A lysine near the end of a helix sits at the heart of this site, with a second lysine next door and two phenylalanines close by. It belongs to a bacterial Nif11 domain-containing protein, and the binder facing it was an antibody Fv. Every structure and outcome here was computed, not measured.

Target, possibly one domain of the protein: MSMKISGLDNLSKKLNKIKKSAEKIHGNHSVPITEFFNNEFMCKYSKFKSFGEFADKSGFDFSDIESINDAELDAFICKKTSFSSWEEMKSAAAKDWALKQLEF

Starting Fv: VH: EVKLEESGGGLVQPGGSMKLSCATSGFTGNVPFIDWVRQSPEKGLEWVAEIFIGTDSSATYYAESVKGRFTISRDDSKRRVYLQMNTLRAEDTGIYYCTGTIKGSVANLYWGQGTLVTVSA VL: DVVMTQTPLSLPVSLGNQASISCRSSQSLPPGNGDKHLHWYLQKPGQSPKLLIYKVSNRASGVPDRFSGSGSGTDFTLKISRVEAEDLGVYFCSQDFTEPLTFGSGTKLEIK

Predicted structure:
Amino acid sequence: MSMKISGLDNLSKKLNKIKKSAEKIHGNHSVPITEFFNNEFMCKYSKFKSFGEFADKSGFDFSDIESINDAELDAFICKKTSFSSWEEMKSAAAKDWALKQLEF
Amino acid sequence: EVKLEESGGGLVQPGGSMKLSCATSGFTGNVPFIDWVRQSPEKGLEWVAEIFIGTDSSATYYAESVKGRFTISRDDSKRRVYLQMNTLRAEDTGIYYCTGTIKGSVANLYWGQGTLVTVSA
Amino acid sequence: DVVMTQTPLSLPVSLGNQASISCRSSQSLPPGNGDKHLHWYLQKPGQSPKLLIYKVSNRASGVPDRFSGSGSGTDFTLKISRVEAEDLGVYFCSQDFTEPLTFGSGTKLEIK
Repeated sequence: MSMKISGLDNLSKKLNKIKKSAEKIHGNHSVPITEFFNNEFMCKYSKFKSFGEFADKSGFDFSDIESINDAELDAFICKKTSFSSWEEMKSAAAKDWALKQLEF
Repeated sequence: EVKLEESGGGLVQPGGSMKLSCATSGFTGNVPFIDWVRQSPEKGLEWVAEIFIGTDSSATYYAESVKGRFTISRDDSKRRVYLQMNTLRAEDTGIYYCTGTIKGSVANLYWGQGTLVTVSA
Repeated sequence: DVVMTQTPLSLPVSLGNQASISCRSSQSLPPGNGDKHLHWYLQKPGQSPKLLIYKVSNRASGVPDRFSGSGSGTDFTLKISRVEAEDLGVYFCSQDFTEPLTFGSGTKLEIK
């Protein structure tokens, strides 16, 4: 599973650079989910050491995430991570990933 | 209104077994986690086990002191959560509470009245 | 395990006075929503614990505004601005960031 990055008004040039860098590195417009939810991110914001452990301990099938009940996933995220929802967690991971792609 | 009521406590010998029950009522489908927490004079409040109440998941979690001996389970048709306690030790003595959280909160909002478990030779 | 250390263990106080209870965690709670994992419970005599303050500073439903919580990192405080007789009992802090969920040993509030 992978996440896609969408653009923002005031950062469009930086986001385009990040998108092109990701395409060059990974070969298409998708990035593997474990690159966003790397071990550092998971340890910092959740009770788990990796995305694999998180997925295993949740009992959800993240290979078919669109079939997961949204309300139940959000309740699990709220209890077991620093986030209030799956969307918030994805946004935080995408932000951290995007910042790492910028050369500062 | 969510209500939790424990039952099944009593006196048991070391090495014995006991099954606690937590009757749940007033659920609107938004109590995603049920926990067992016990209380003793020597250790105070001690978390024991947790179950996720999901349609796609029923994940369970245990304190290290009870792993392999205790099993948390649920029966939705009876609106109950259970704690099967095997190989009981004197250290398992205490008042056992079932507790519940709600979506948007990580705290244990709902607490039952507790049921006493005494493990004594 | 994260150890929650409460001080004082016993707190005698005159009615109408302020009470202050400290809770220290053995590990810093995480950044971002880190403080959302620190809660306070009150157990009145003969009753089960009841949620008092959640996420450091949010009062549970029906809790009077004389109760307030604050803190961050490893150091957290519960204050009662004007103690009333109904406030008697044992106050517990807890953390649920890391399993196992752990509780402080309690602070017994007594009226002088």

H: and L: mark heavy and light chain residues, numbered sequentially along each chain; unprefixed residues are the target's. That central lysine is Lys79.

The first mutant was H:Asp56Ser + L:His37Phe. The aspartate, in CDR-H2, grazed Gly59, Ser67 and Glu72, and the histidine, in CDR-L1, brushed Thr81 and Ser82. Predicted binding improved, and this became the running best. H:Ser56 settled against Phe60, and L:Phe37 against Lys47, Lys80 and Thr81. Removing an acid near Glu72 may have helped, as may laying a greasy ring along the lysine stems.

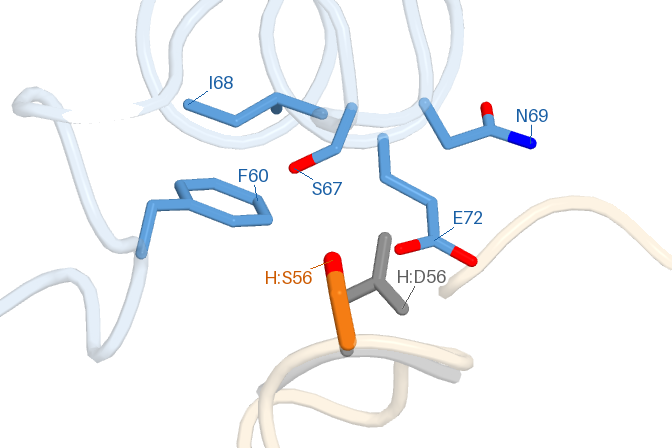
H:Asp56Ser near Phe60 and Glu72, with the old side chain gray, the new one orange and the target blue. Here and below, any dashes link polar atoms that lie close in one sampled model; the discussion ignores those that don't recur across predictions.

In H:Pro32Tyr + H:Gly54Ala + L:Asn33Leu, the CDR-H1 proline had no steady partner and the glycine skimmed Glu72. The asparagine hydrogen-bonded to the backbone of Cys43, Lys44 and Ser46. The modelled hold was firmer than the running best's, so all three stayed. H:Tyr32 reached Glu72 and Ala75, H:Ala54 met Glu72, and L:Leu33 lay across Tyr45, Ser46, Thr81 and Ser82. Extra packing is a plausible cause, though the credit cannot be divided.

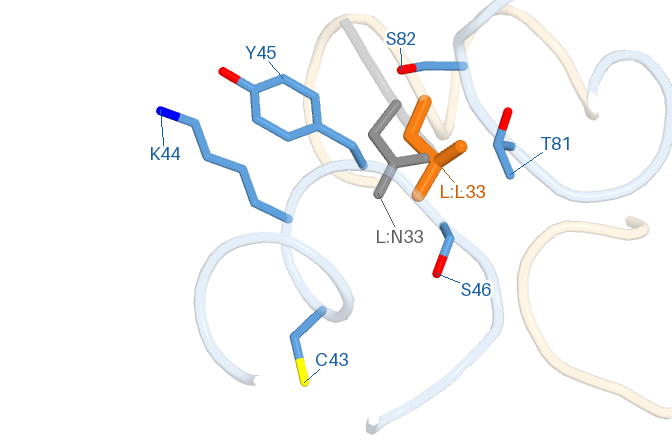
L:Asn33Leu among Lys44, Tyr45, Ser46, Thr81 and Ser82.

H:Thr55His + L:Asp96Trp replaced a threonine hydrogen-bonded to Glu72 and a CDR-L3 aspartate salt-bridged to Lys47 and Lys79. It was predicted to bind worse than the running best. The histidine kept one bond to Glu72 and reached Gly59 and Phe60, while the tryptophan leaned on Lys79. Other acids picked up both lysines, but apparently could not offset the lost bridges and the packing that slipped at H:Tyr32, H:Ala54 and H:Ser56.

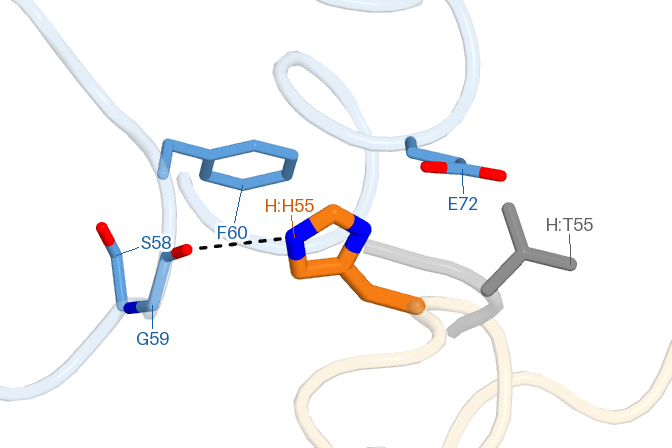
H:Thr55His with Gly59, Phe60 and Glu72, the old binder laid onto the new pose.

H:Phe33Leu + H:Gly104Ala altered a ring resting on Phe76, Lys79 and Lys80, and a CDR-H3 glycine just reaching Cys78. The computed result was a large loss in affinity. No reliable pose emerged, so it is only a guess that leucine could not cover what the flat ring had.

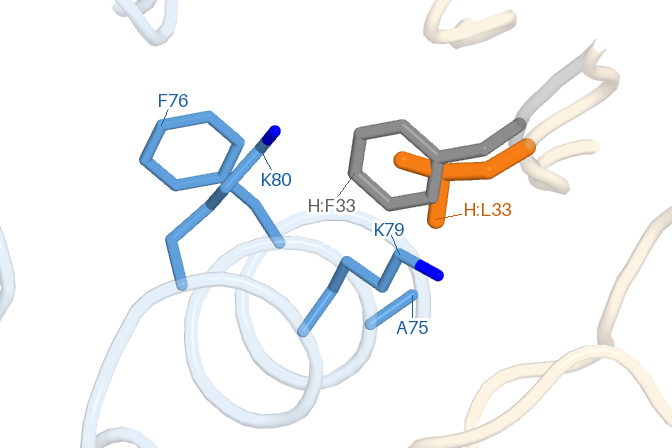
H:Phe33Leu beside Phe76, Lys79 and Lys80.

L:Phe37Tyr + L:Phe97Glu changed one ring that lay against Lys47, Lys79 and Thr81, and another that grazed Lys47. The pair weakened predicted affinity. The tyrosine hydrogen-bonded to the Thr81 backbone but gave up the packing, and the glutamate found no salt bridge. One polar contact was probably poor payment for the lost lysine cover.

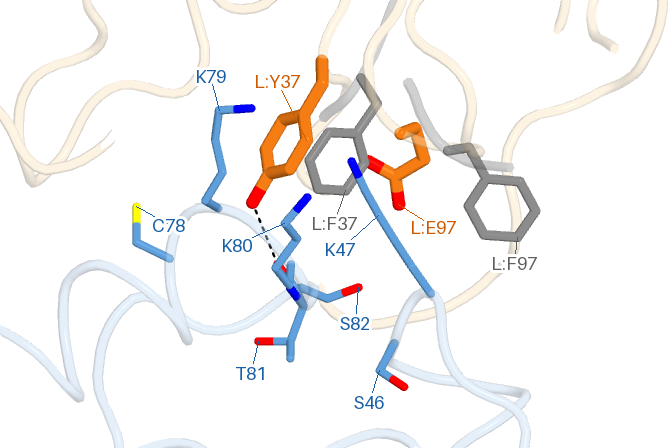
L:Phe37Tyr and L:Phe97Glu around Lys47, Lys79, Thr81 and Ser82.

H:Tyr32Met + H:Glu50Tyr exchanged the tyrosine on Glu72 and Ala75, and the CDR-H2 glutamate that bridged Lys79 and Lys80. Predicted binding was sharply reduced, and the complex could not be modelled with confidence. Leaving two adjacent lysines without their shared counter-charge is the natural suspect.

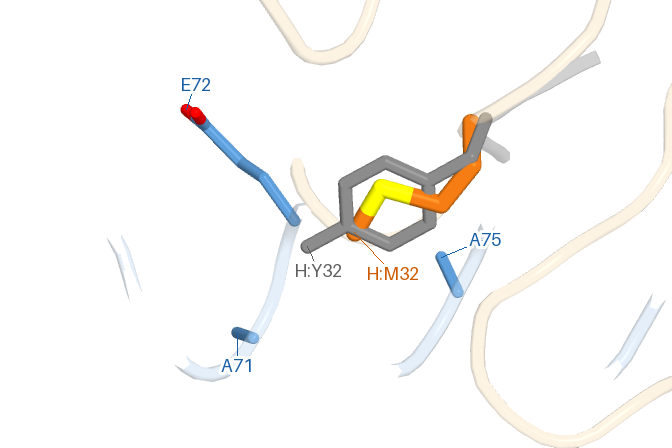
H:Tyr32Met near Ala71, Glu72 and Ala75.

L:Leu33Asp + L:Asp96Glu + L:Phe97Pro took in the leucine between Tyr45 and Ser82, the aspartate bridging Lys47 and Lys79, and its lightly engaged neighbor. The modelled grip was far looser. L:Asp33 held nothing steadily, L:Glu96 kept Lys79 but lost Lys47, and the proline made only glancing contacts. H:Thr55 also lost its bonds to Glu72, suggesting that the disturbance spread across the interface.

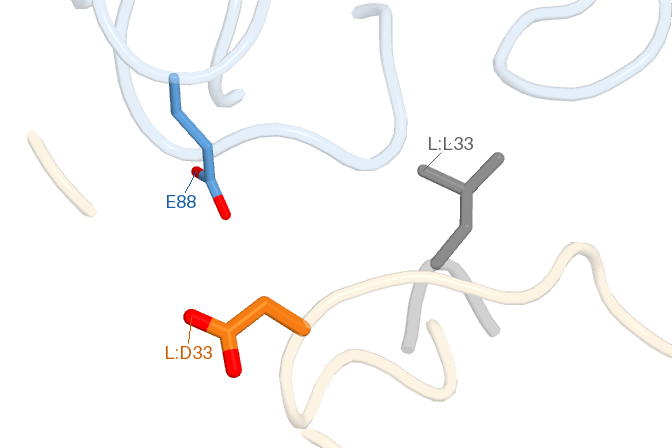
L:Leu33Asp with Glu88, the old binder laid onto the new pose.

H:Phe52Gln + H:Ser57Arg + H:Gly104Asn involved the ring set against Phe60 and Phe76, a serine bonded to the Ser58 backbone, and the glycine by Cys78. This mutant was expected to bind much worse. The glutamine only skimmed the phenylalanines, the arginine bonded to the Gly59 backbone, and the asparagine added nothing. A polar amide seems a poor substitute in an aromatic cluster.

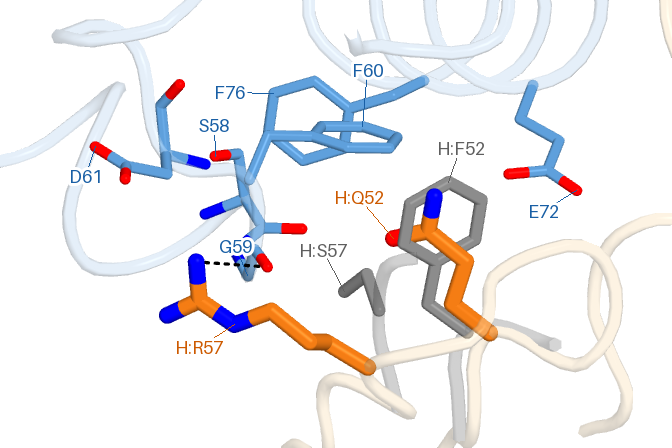
H:Ser57Arg and H:Phe52Gln near Ser58, Gly59, Phe60 and Phe76.

H:Phe33His + H:Ser57Asn + H:Ser105Tyr swapped the ring on Phe76 and the twin lysines, the serine bonded to Ser58, and a serine brushing Cys78 and Lys79. Computed affinity fell steeply. The histidine retained only Lys79, the asparagine only Gly59, and the tyrosine found no partner. H:Glu50 lost its bridge to Lys79 too, hinting that the ring helps hold that lysine in place.

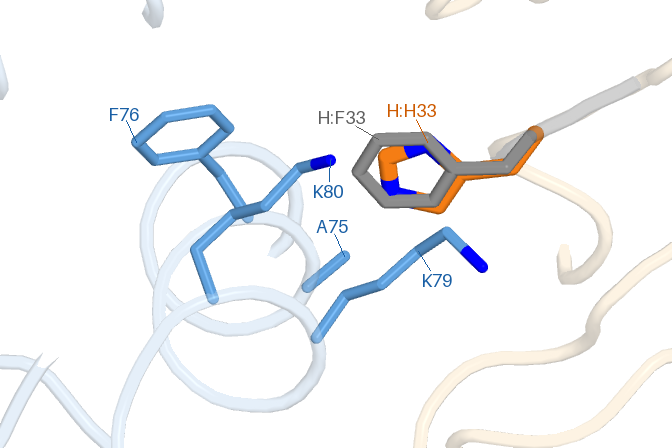
H:Phe33His beside Phe76, Lys79 and Lys80.

H:Glu50Lys + H:Thr101Ala reversed the charge paired with Lys79 and Lys80 and trimmed a CDR-H3 threonine touching Lys79. Predicted affinity weakened greatly, with no trustworthy pose. A lysine aimed at two others would presumably be repelled.

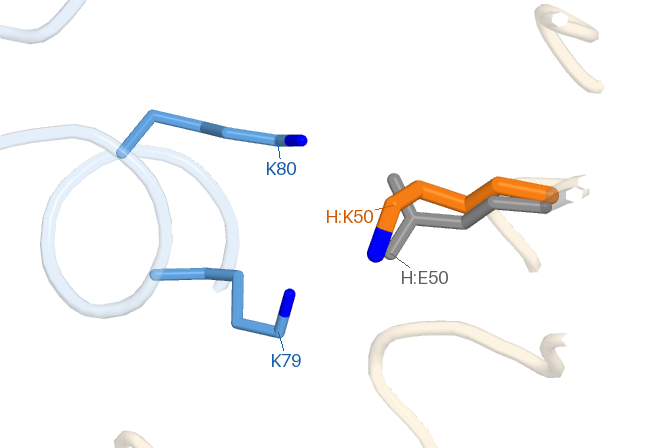
H:Glu50Lys with Lys79 and Lys80, the mutant laid onto the earlier design's pose.

H:Lys103Ala + L:Leu33Asn shortened a lysine grazing Ala71 and Ala75, and restored the original residue where leucine spanned Tyr45 to Ser82. Predicted binding was about unchanged, and the running best stood. The alanine had no steady contact, and the asparagine touched just Ser82. Unless the two effects cancelled, the leucine's broader packing was worth less than it looked.

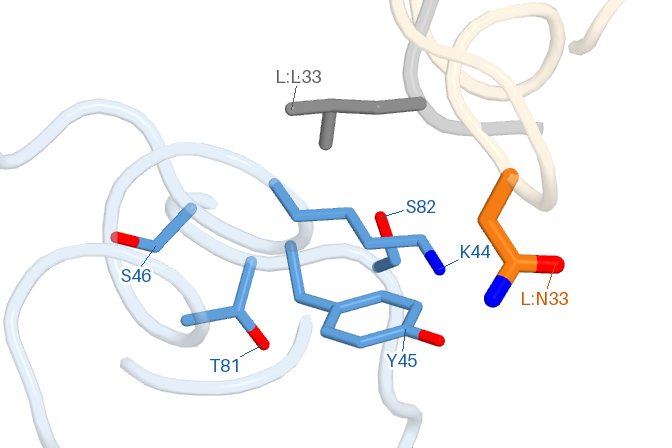
L:Leu33Asn near Tyr45, Ser46, Thr81 and Ser82.

H:Glu50Asp + L:Asp96His changed both acids serving Lys79, one also paired with Lys80 and the other with Lys47. The modelled hold was looser. H:Asp50 kept both bridges, while the histidine contacted Lys79 and let go of Lys47. The pose shifted, and H:Thr55 lost its bonds to Glu72. Perhaps the shorter acid reached its partners only by drawing the binder out of position, though the histidine could equally be responsible.

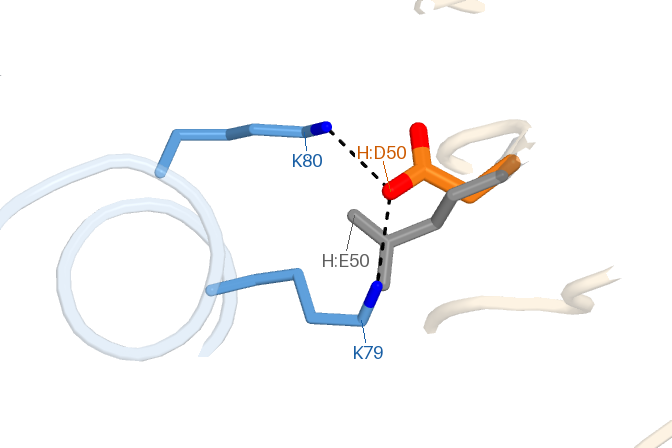
H:Glu50Asp with Lys79 and Lys80, the old binder laid onto the new pose.

H:Tyr32Leu + H:Phe52Ser removed two rings, one on Glu72 and Ala75, the other on Phe60 and Phe76. It was predicted to bind far worse. With no dependable structure to inspect, the likeliest explanation is that serine left a gap beside the two phenylalanines.

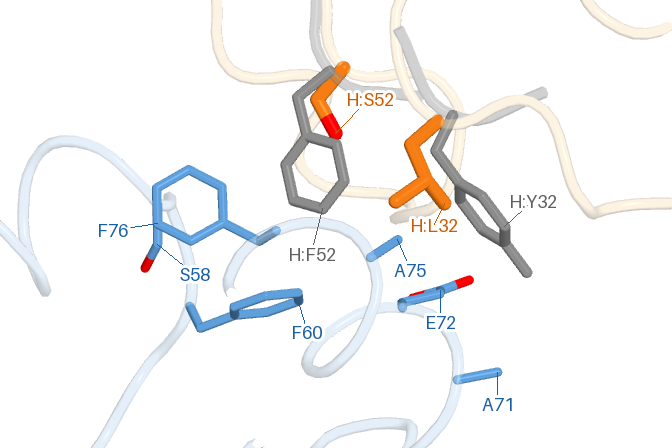
H:Tyr32Leu and H:Phe52Ser near Phe60, Glu72, Ala75 and Phe76, the mutant laid onto the earlier design's pose.

H:Phe33Tyr + H:Thr55Leu + L:Phe37Ser modified both rings flanking Lys79 and the threonine bonded to Glu72. The calculation gave a heavy loss in affinity. The tyrosine held Lys79 alone, the leucine kept only a main-chain bond to Glu72, and the serine disengaged. Each mutation shed contacts, so the damage may well have been shared.

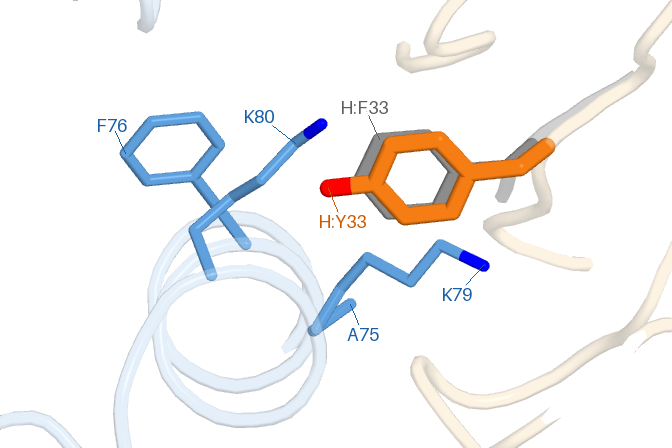
H:Phe33Tyr beside Phe76, Lys79 and Lys80.

H:Tyr32Ser + H:Phe33Tyr + L:Lys36Glu altered the neighboring CDR-H1 rings along the Glu72–Lys80 helix, plus a lysine hydrogen-bonded to the backbone of Cys78, Thr81 and Phe83. Predicted affinity weakened severely, and no convincing pose formed. The lysine had probably been capping exposed carbonyls at the helix end, which glutamate cannot do, though the ring changes may also have hurt.

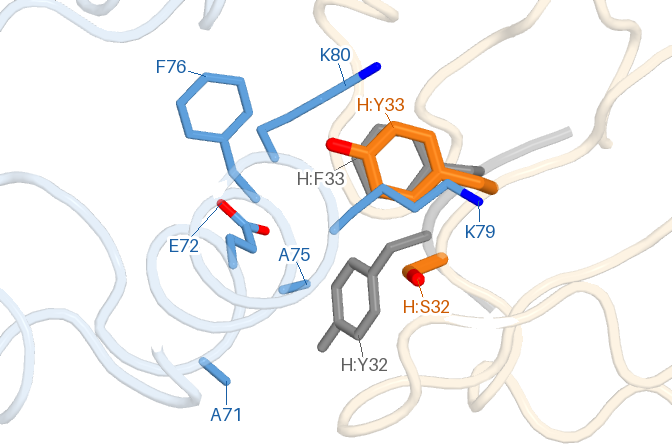
H:Phe33Tyr and H:Tyr32Ser along Glu72, Ala75, Phe76, Lys79 and Lys80.

H:Ser57Asp + H:Gly104Pro + L:Asp96Asn replaced the serine at Ser58, the glycine near Cys78, and the acid between Lys47 and Lys79. Modelled binding was greatly reduced. H:Asp57 disengaged, H:Ser56 lost Phe60 and Glu72, and the proline still barely reached Cys78. The asparagine kept a main-chain bond to Lys47 but neither salt bridge. Lost charge pairing and an unsettled CDR-H2 likely both contributed.

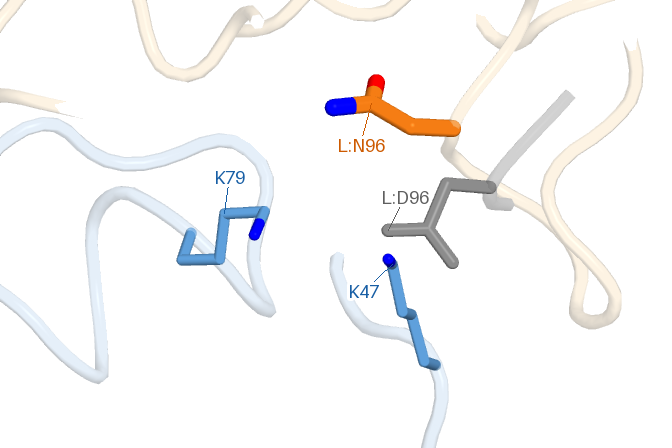
L:Asp96Asn with Lys47 and Lys79.

H:Phe52Lys + H:Val106Trp put a charge in place of the ring on Phe60 and Phe76, and enlarged a CDR-H3 valine resting on Cys78. The predicted hold was much looser, with no credible pose. Burying a lysine among aromatics may be costly, and the tryptophan may not have fitted.

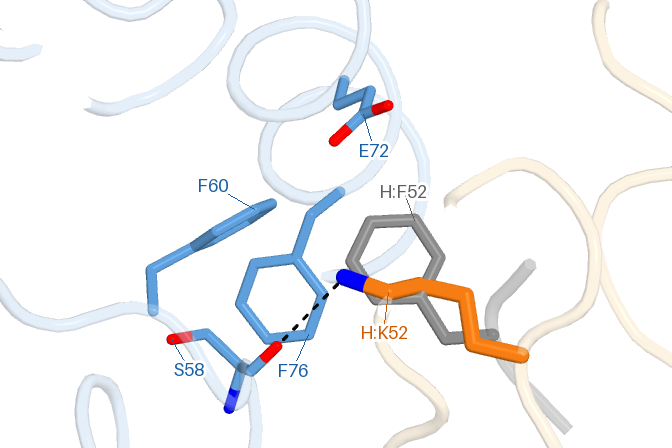
H:Phe52Lys near Phe60, Glu72 and Phe76.

L:Leu29Phe + L:Gly32Ala changed two CDR-L1 residues, neither in steady contact with the target. It was predicted to bind better and became the running best. The alanine's methyl now met Tyr45, while the phenylalanine stayed clear of the target. That small contact or a steadier loop could account for the gain.

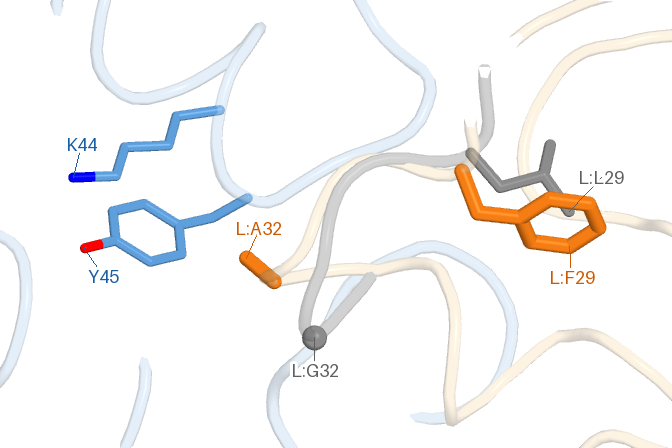
L:Gly32Ala and L:Leu29Phe near Lys44 and Tyr45.

That mutant was the best overall, with a confidently modelled interface and far better predicted binding than the start. It carried H:Pro32Tyr + H:Gly54Ala + H:Asp56Ser + L:Leu29Phe + L:Gly32Ala + L:Asn33Leu + L:His37Phe.

Final Fv: VH: EVKLEESGGGLVQPGGSMKLSCATSGFTGNVYFIDWVRQSPEKGLEWVAEIFIATSSSATYYAESVKGRFTISRDDSKRRVYLQMNTLRAEDTGIYYCTGTIKGSVANLYWGQGTLVTVSA VL: DVVMTQTPLSLPVSLGNQASISCRSSQSFPPALGDKFLHWYLQKPGQSPKLLIYKVSNRASGVPDRFSGSGSGTDFTLKISRVEAEDLGVYFCSQDFTEPLTFGSGTKLEIK

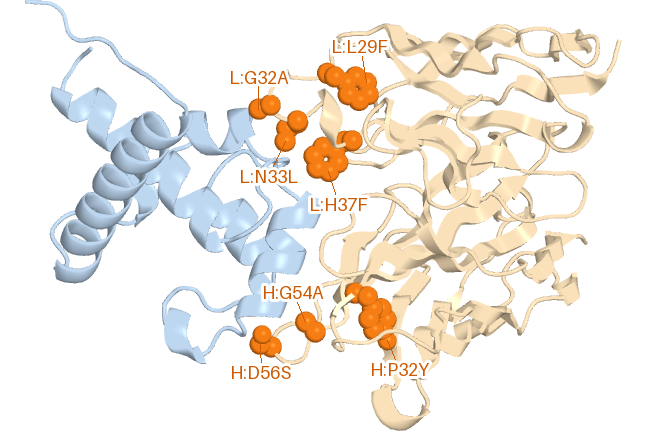
The final complex, target pale blue and binder pale orange, with side chains that differ from the start as orange spheres.

So what does this target want? Mutations always came in groups, so each position's role is an inference, but the predictions favor meeting its lysines with acids at their tips and greasy rings along their stems. That means H:Glu50 for Lys79 and Lys80, L:Asp96 for Lys47 and Lys79, and phenylalanines at H:33 and L:37. They also favor H:Phe52 against Phe60 and Phe76, small hydroxyl residues at H:55 to H:57 for Glu72 and the Ser58 backbone, and L:Lys36 at the helix end.

The predicted gains came from building around that core, with additions such as alanines facing Glu72 and Tyr45. The evidence is thinner for L:Leu33, and for H:Tyr32, which had no steady contact in the final model. The predictions argue against removing, reversing or resizing the two acids, making the three core rings smaller or more polar, and crowding the short CDR-H2 side chains with larger ones.